Mutating a nanobody against ClpS

The starting design is a nanobody modelled against the helices and an adjoining loop of ClpS, the ATP-dependent Clp protease adapter protein. All structures and binding effects here come from computation, not measurement.

Target sequence: MTTEVIEKRSTSSATVRKPAPRYRVLLHNDDFNSMEYVVQTLMQTVAGMTQPQAVDIMMEAHTNGTALVITCALEHAEFYCETLKNHGLTSSIEPDE

Starting nanobody: QVQLVESGGGLVQAGGSLRLSCAASGFTFDISAVWWYRQAPGKEREWVAAILFSVDSIWYADSVKGRFTISRDNAKNTVYLQMNSLKPEDTAVYYCNVEVLISERRSRHYWGQGTQVTVSA

Predicted complex (target, then binder):
């Protein structure tokens, strides 16, 4: 609790200490990839995603233009987004605010 | 040659019913879904309902849920949209859109010419 300790490796100097930011991974509509491929890719990319969940996400993207895939920490969000893009889908991330 | 023919539109009083048909022919690829859209005068085209064959599910927009029903007749390669309890706000040109798989990954969409539905008060 003393001033000396704080100068080194101190997280308690973190007046900027914040909850770890979370990011939303979005899927955007595209009319070229088949619905089956979108559903399959979502299930392969996001661990634990079921077919009904993937269909819901695909339908929301198709009917509303954009769907939320998952909310997670930045590193995972970047991984999911890049993986979806590498499979030819349109994806982005944004802060969960 | 691929052809889509919508039919079944017409004039009906509020509370009435119509059944639209989307008949597809000439497709050499697997049809994976049939989508219904509508467009009212001066408005943007909006999605109404869909039947997704590959995942065996049927979906409806909130504005028509409980009133509209999709069905199909595989022998005739035809999808129907049964529209009950019609309201003046259902007035629009109705379009079917057939999605076909052209490969494991890619699909193509074909649009019909549309059929007019007019619901009078």
């Amino acid at each position: 609790m003393t001033t000396e300790v704080i100068e080194k490796r101190s997280t308690s100097s973190a007046t900027v200490r914040k909850p770890a930011p979370r990011y939303r991974v979005l899927l955007h509509n595209d009319d070229f990839n088949s619905m089956e491929y979108v559903v399959q890719t979502l299930m392969q990319t996001v661990a634990g995603m079921t077919q009904p969940q993937a269909v819901d996400i695909m339908m929301e993207a198709h009917t509303n233009g954009t769907a939320l895939v998952i909310t997670c920490a930045l590193e995972h969000a970047e991984f999911y987004c890049e993986t979806l893009k590498n499979h030819g889908l349109t994806s982005s991330i944004e802060p969960d605010e | 040659q691929v052809q889509l023919v919508e039919s079944g539109g017409g004039l009906v009083q509020a509370g009435g019913s119509l059944r639209l048909s989307c008949a597809a022919s000439g497709f050499t690829f697997d049809i994976s879904a049939v989508w219904w859209y509508r467009q009212a005068p001066g408005k943007e085209r909006e999605w109404v309902a869909a039947i997704l064959f590959s995942v065996d599910s049927i979906w409806y927009a909130d504005s028509v849920k409980g009133r509209f029903t999709i069905s199909r007749d595989n022998a005739k390669n035809t999808v129907y949209l049964q529209m009950n309890s019609l309201k003046p706000e259902d007035t629009a040109v109705y379009y079917c859109n057939v999605e076909v798989l052209i490969s494991e990954r890619r699909s193509r969409h074909y649009w019909g010419q549309g059929t007019q539905v007019t619901v009078s008060a």

Numbering is sequential along each chain, not by antibody convention. The binder's Trp35, Trp47, Leu52 and Trp59 surround target Met59, and its framework Tyr37 hydrogen-bonds to target His62. CDR3 residues 105 to 107 lie along the target loop from Phe32 to Ser34. Each variant is built on and compared with the template, the best design so far.

Q: What does Leu52Thr/Val55Asn/Arg105Tyr do?

A: Predicted affinity decreases sharply, and no reliable pose emerges. In the template, Leu52 rests on target Met35 and Met59, binder Val55 meets target Val55, and Arg105 pairs backbones with target Ser34. Making two hydrophobic contacts polar may hurt, but the tyrosine could also be responsible.

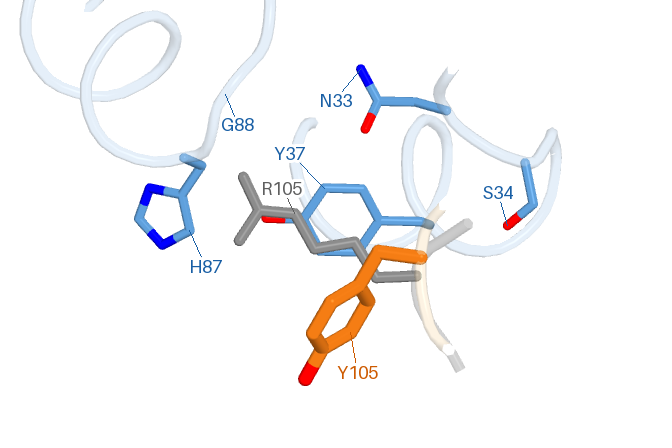
Arg105Tyr near target Ser34 and Tyr37, with the old side chain gray, the new one orange and target residues blue. In every panel, a dashed line is a polar contact in that particular model; the discussion ignores those that don't recur across predictions.

Q: What about Ser103Asp/Glu104Pro in CDR3?

A: Predicted affinity is essentially unchanged, so the template stays. Position 103 has no lasting contact either way. Glu104 only grazes the target, whereas Pro104 makes a backbone hydrogen bond to target Ser34. Arg106 loses its packing on target Phe32, perhaps cancelling the gain.

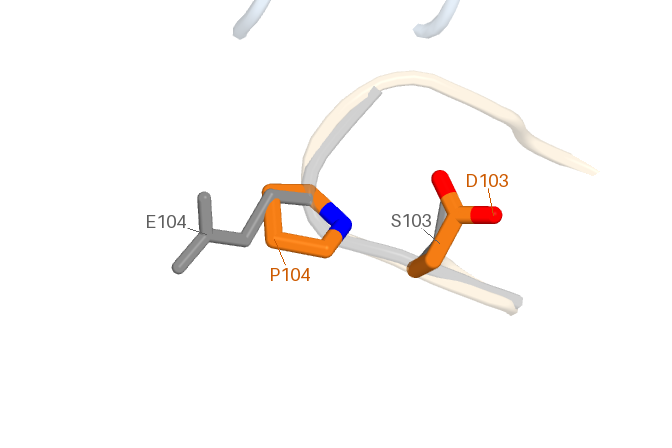
Ser103Asp/Glu104Pro, with no target residue close enough to draw.

Q: How does Ala33Leu/Arg105Trp/Arg106Ile fare?

A: There is a large decrease in predicted affinity. The arginines lie against target Tyr37 and Phe32, and Ala33 brushes target Met35. Bulky or branched replacements may fit poorly, though the variant's placement is too uncertain to tell.

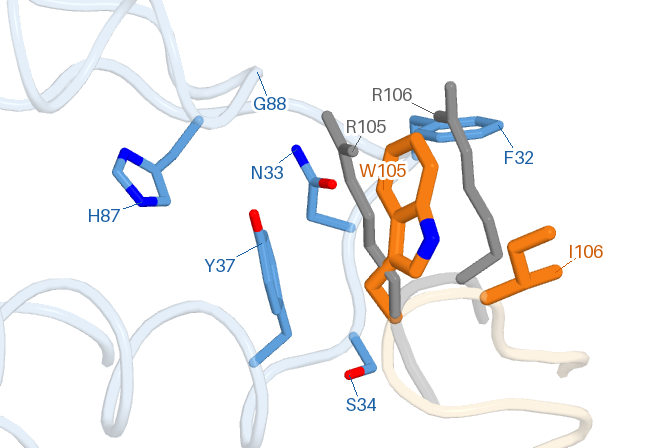
Arg105Trp/Arg106Ile beside target Phe32 and Tyr37.

Q: And Arg106His/Ser107Gly?

A: Predicted affinity drops steeply, with no dependable pose. Arg106 and Ser107 normally cover target Phe32 and Ser34. Glycine removes a side chain and adds flexibility, which may loosen this stretch.

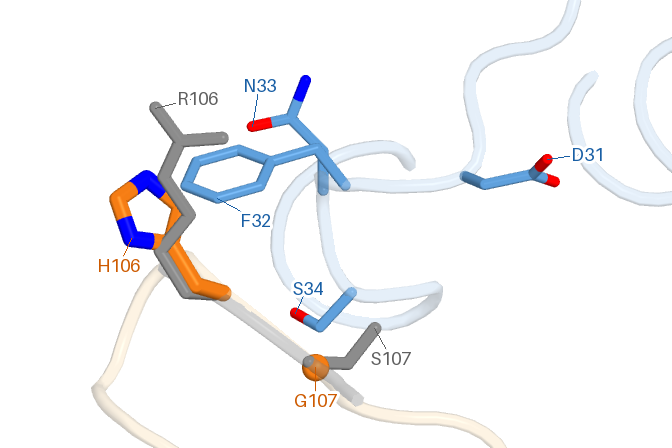
Arg106His/Ser107Gly along target Asp31 to Ser34.

Q: What follows from Trp35Asn/Arg105Gln/His109Arg?

A: Predicted affinity increases, and this variant becomes the template. In CDR1, Asn35 trades packing on target Met59 and His62 for a hydrogen bond to that histidine. Gln105 keeps the backbone pairing with target Ser34 and the contact with target Tyr37, adding a hydrogen bond to target Asn33. Where His109 had no stable partner, Arg109 forms a salt bridge with target Asp31 and bonds to the backbone of target Asp30 and Asn33. A positive charge plausibly suits this acidic loop, but the three effects cannot be separated.

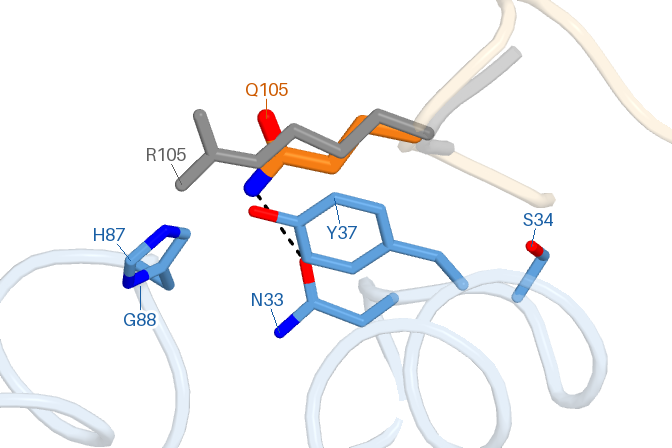
Arg105Gln among target Asn33, Ser34 and Tyr37.

Q: What happens with Ala50Asp/Arg109Pro?

A: Predicted affinity decreases greatly, and the pose is unresolved. Proline cannot reproduce arginine's salt bridge to target Asp31, and Asp50 puts a charge where alanine skims the hydrophobic target Met59. Either could be costly.

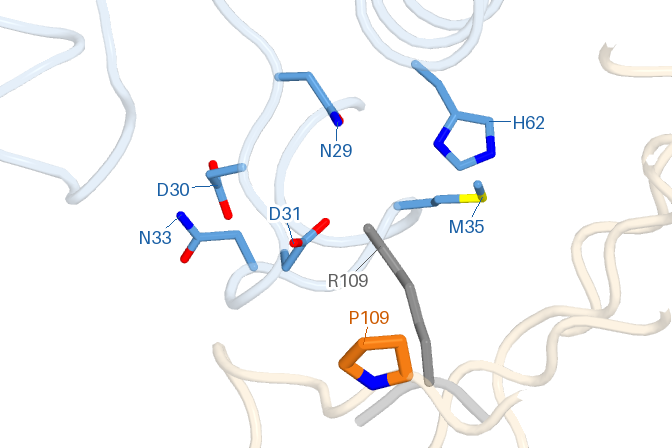
Arg109Pro near target Asp30, Asp31 and Asn33.

Q: Where does Asn35Thr/Trp59Val/Glu99Leu/Gln105Leu lead?

A: It brings a steep decrease in predicted affinity, without a trustworthy pose. Asn35, Glu99 and Gln105 hydrogen-bond to the target's His62, Met35 backbone and Asn33 respectively, while Trp59 covers target Val55 and Met59. Polar bonds and packing probably suffer together.

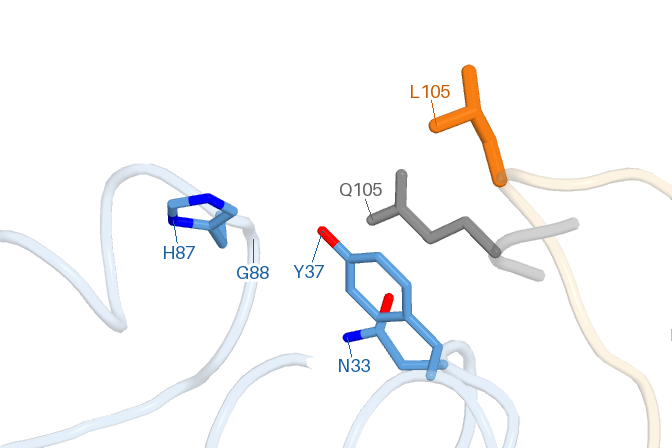
Gln105Leu, overlaid on the template's pose, near target Asn33 and Tyr37.

Q: What is the effect of Val55His/Gln105Phe/Ser107Lys?

A: Predicted affinity falls far below the template's, and no clear pose forms. Binder Val55 had touched target Gln51, and Ser107 had paired backbones with target Phe32. Phenylalanine lacks the amide that glutamine offers target Asn33, and lysine may crowd the loop.

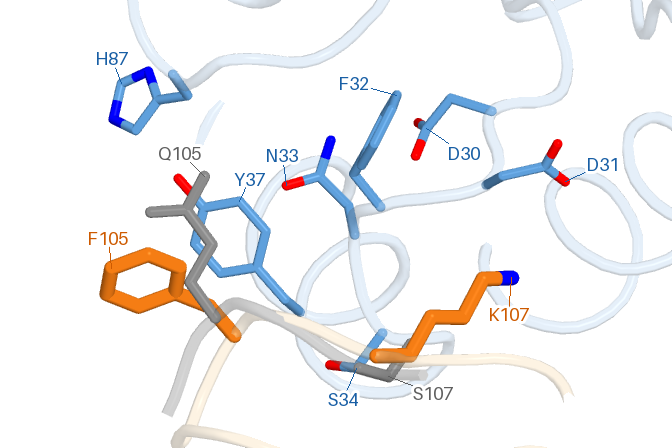
Gln105Phe/Ser107Lys beside target Phe32, Asn33 and Tyr37.

Q: How about Ala50Val/Ser107Tyr/Arg109Val?

A: The decrease in predicted affinity is large. Side chains grow beside target Met59 and Ser34, and the charge facing target Asp31 disappears. With no credible pose, crowding and the lost salt bridge are only candidate explanations.

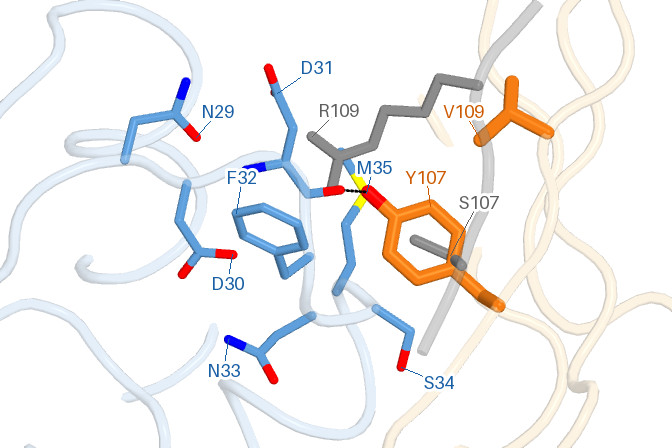
Ser107Tyr/Arg109Val along target Asp31 to Ser34.

Q: What comes of Ala33Phe/Asn35Ile/Glu99Phe?

A: Predicted affinity decreases sharply, leaving the placement uncertain. Hydrophobic side chains cannot replace the hydrogen bonds from Asn35 to target His62 or from Glu99 to the backbone of target Met35. Two new rings may also overfill the space near that methionine.

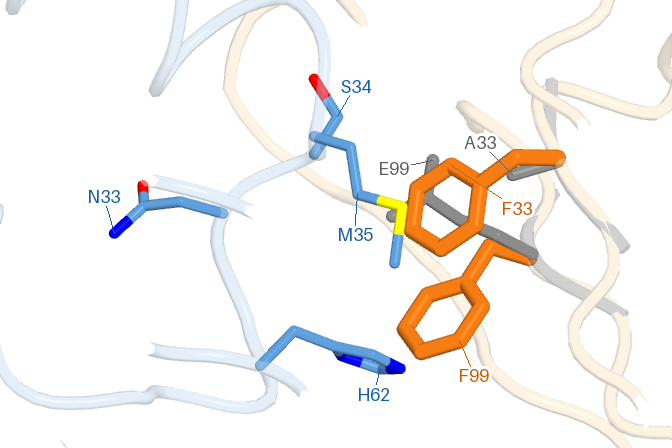
Ala33Phe/Glu99Phe, overlaid on the template's pose, near target Met35 and His62.

Q: How does Ala50Gln/Leu52Val/Leu101Ile/Arg106Glu compare?

A: Predicted affinity is much lower, with no settled pose. Valine shortens a side chain that reached target Met35 and Met59, and glutamate brings negative charge toward an acidic loop where Arg106 met target Phe32 and Asn33. Both are plausible causes, though the lightly touching positions 50 and 101 cannot be excluded.

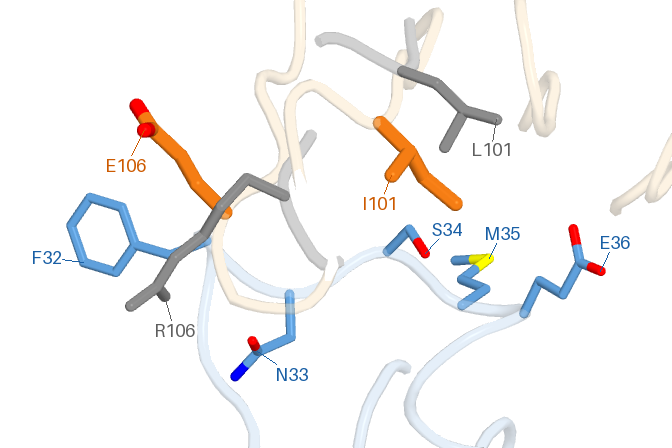
Leu101Ile/Arg106Glu, overlaid on the template's pose, along target Phe32 to Glu36.

Q: What does Asn35Trp/Ser54Phe do?

A: It increases predicted affinity and gives the next template. The restored Trp35 exchanges a hydrogen bond for packing against target Met35, Met59, His62 and Thr63. In CDR2, Phe54 gives up serine's hydrogen bond to target Glu36 and spreads over target Met35, Glu36 and Val39. The broad aromatic surfaces seem to outweigh two lost contacts, Trp47 with target Met59 and Leu52 with target Met35.

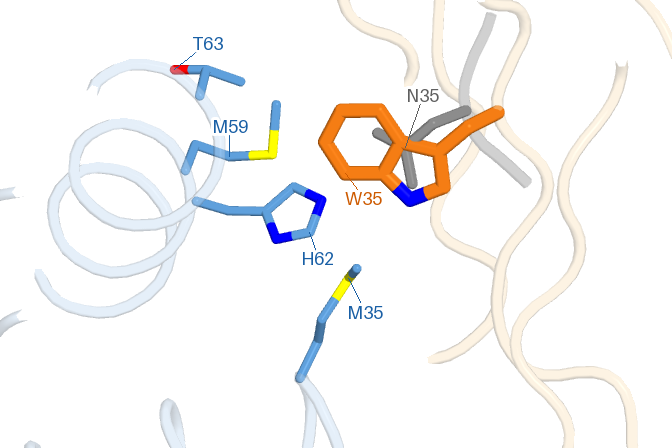
Asn35Trp among target Met35, Met59, His62 and Thr63.

Q: And Asp30Pro/Gln105Arg/Arg106His?

A: Predicted affinity decreases. Binder position 30 still has no regular contact, Arg105 retains glutamine's contacts and adds a bond to target Ser34, and His106 stays on target Phe32. Glu99 loses its packing on target Ser34, but otherwise the contacts do little to explain the result.

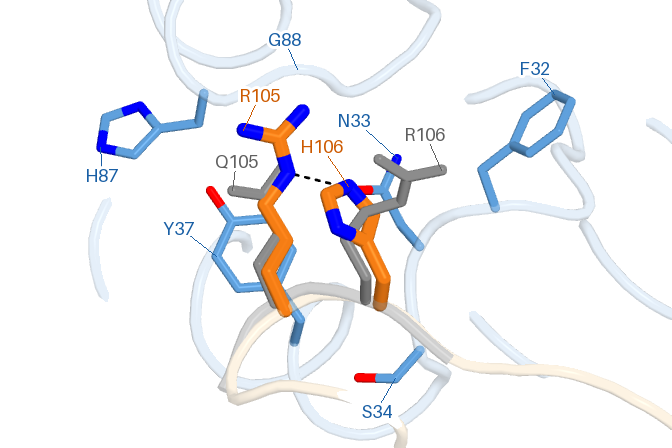
Gln105Arg/Arg106His beside target Phe32, Ser34 and Tyr37.

Q: What happens with Ala33Ser/Ile58Leu/Ile102Leu/Arg106Tyr?

A: Predicted affinity increases, and all four mutations enter the template. Ser33 grazes target Met35 as alanine did, and positions 58 and 102 make no persistent contact before or after. Tyr106 takes arginine's place against target Phe32. Pairing two aromatic rings may help, although no variant isolates it.

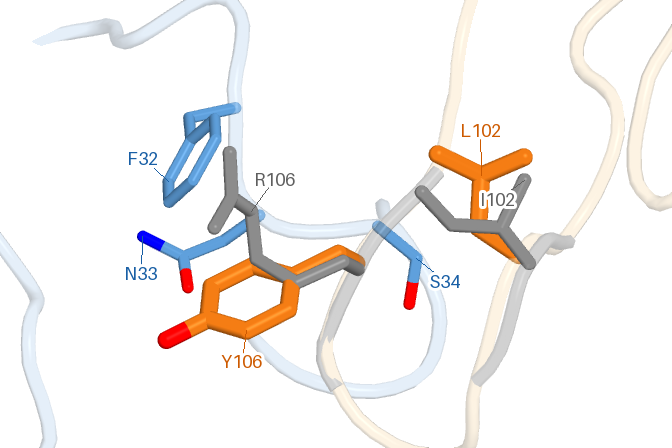
Ile102Leu/Arg106Tyr with target Phe32, Asn33 and Ser34.

Q: How does Ser33Val/Val55Leu/Trp59His/Ser107Ile fare?

A: This variant decreases predicted affinity. Val33 and Ile107 gain packing on target Met35 and Phe32 respectively, but Leu55 loses target Val55, and His59 keeps only target Met59, giving up tryptophan's reach to target Val55 and Asp56. Leu52 and Phe54 also lose contacts, and Glu99 its hydrogen bond. A thinner hold on the helices probably outweighs the gains.

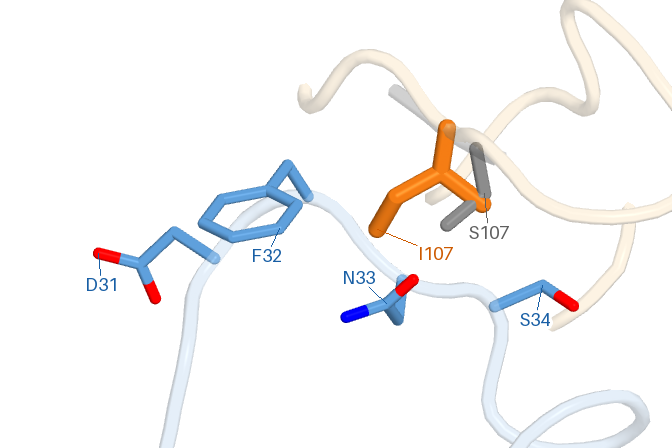
Ser107Ile beside target Phe32 and Ser34.

Q: What about Val55Met/Leu101Asp/Ser107Thr?

A: Predicted affinity decreases strongly. Leu101 only skims target Ser34 and Glu36, but Asp101 sets a negative charge near that glutamate, suggesting repulsion. Thr107 preserves the backbone pairing with target Phe32, while Met55, Leu52 and Phe54 lose target Gln51, Met59 and Val39 respectively.

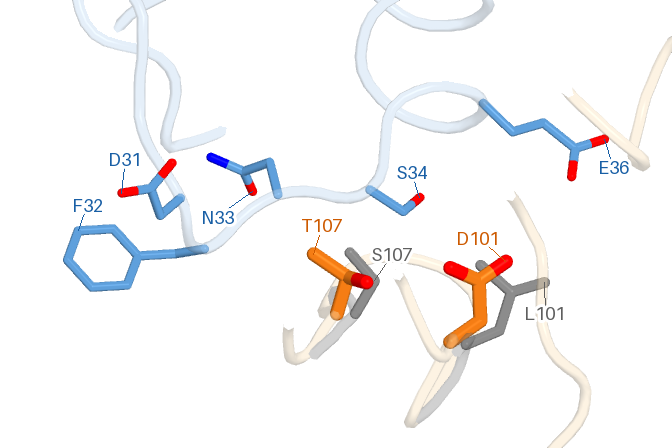
Leu101Asp/Ser107Thr near target Phe32, Ser34 and Glu36.

Q: What follows from Phe54Leu/Glu99Ala?

A: A large decrease in predicted affinity follows. Leu54 still touches target Glu36 but misses target Met35 and Val39, and Ala99 loses both glutamate's packing on target Met35 and its bond to that residue's backbone. New hydrogen bonds from Gln105 to target Ser34 and Arg109 to target His62 apparently cannot compensate.

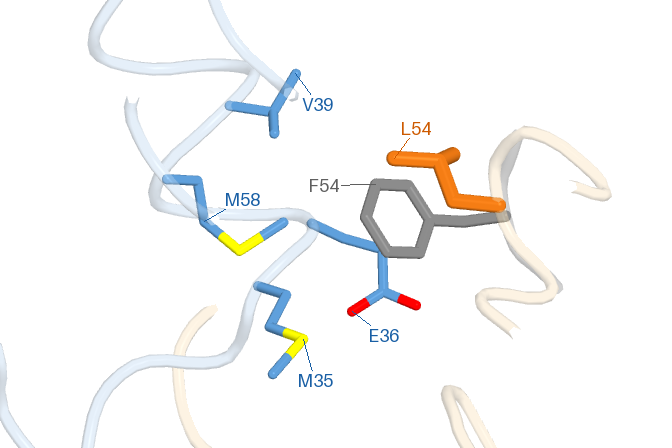
Phe54Leu beside target Met35, Glu36 and Val39.

The best design overall carries Ala33Ser/Ser54Phe/Ile58Leu/Ile102Leu/Arg105Gln/Arg106Tyr/His109Arg. Its predicted affinity is far above the starting design's, and its interface is modelled with confidence.

Final nanobody: QVQLVESGGGLVQAGGSLRLSCAASGFTFDISSVWWYRQAPGKEREWVAAILFFVDSLWYADSVKGRFTISRDNAKNTVYLQMNSLKPEDTAVYYCNVEVLLSEQYSRRYWGQGTQVTVSA

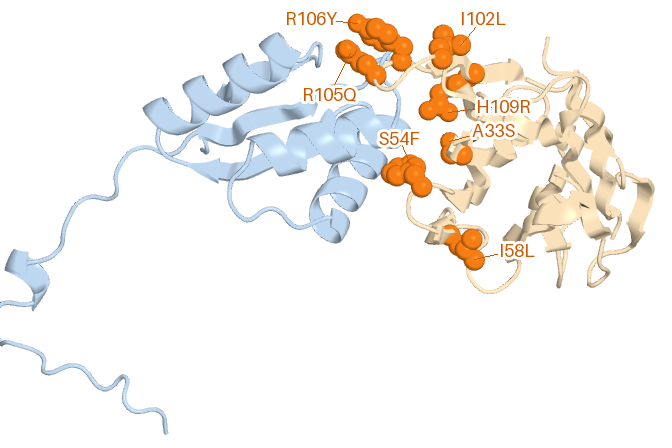
The final complex, with the target pale blue, the binder pale orange and side chains that differ from the start as orange spheres.

On the ClpS helices, the predictions favor broad hydrophobic cover: binder Trp35, Leu52 and Trp59 around target Met59, Trp47 on target Thr63, Phe54 across target Met35 and Val39, and Val55 against target Gln51 and Val55. Polar anchors accompany it, with binder Tyr37 bonding to target His62 and Glu99 to the backbone of target Met35.

Along the target loop, they favor backbone pairing through Gln105 and a small Ser107, with Tyr106 on target Phe32. Arg109 is retained too, although its salt bridge is not among the final design's main contacts. They disfavor variants with acidic residues near target Glu36 or Met59, smaller side chains at binder positions 52 and 59, or hydrophobic replacements at 99, 105 and 109. Because the mutations come in groups, each preference remains an inference.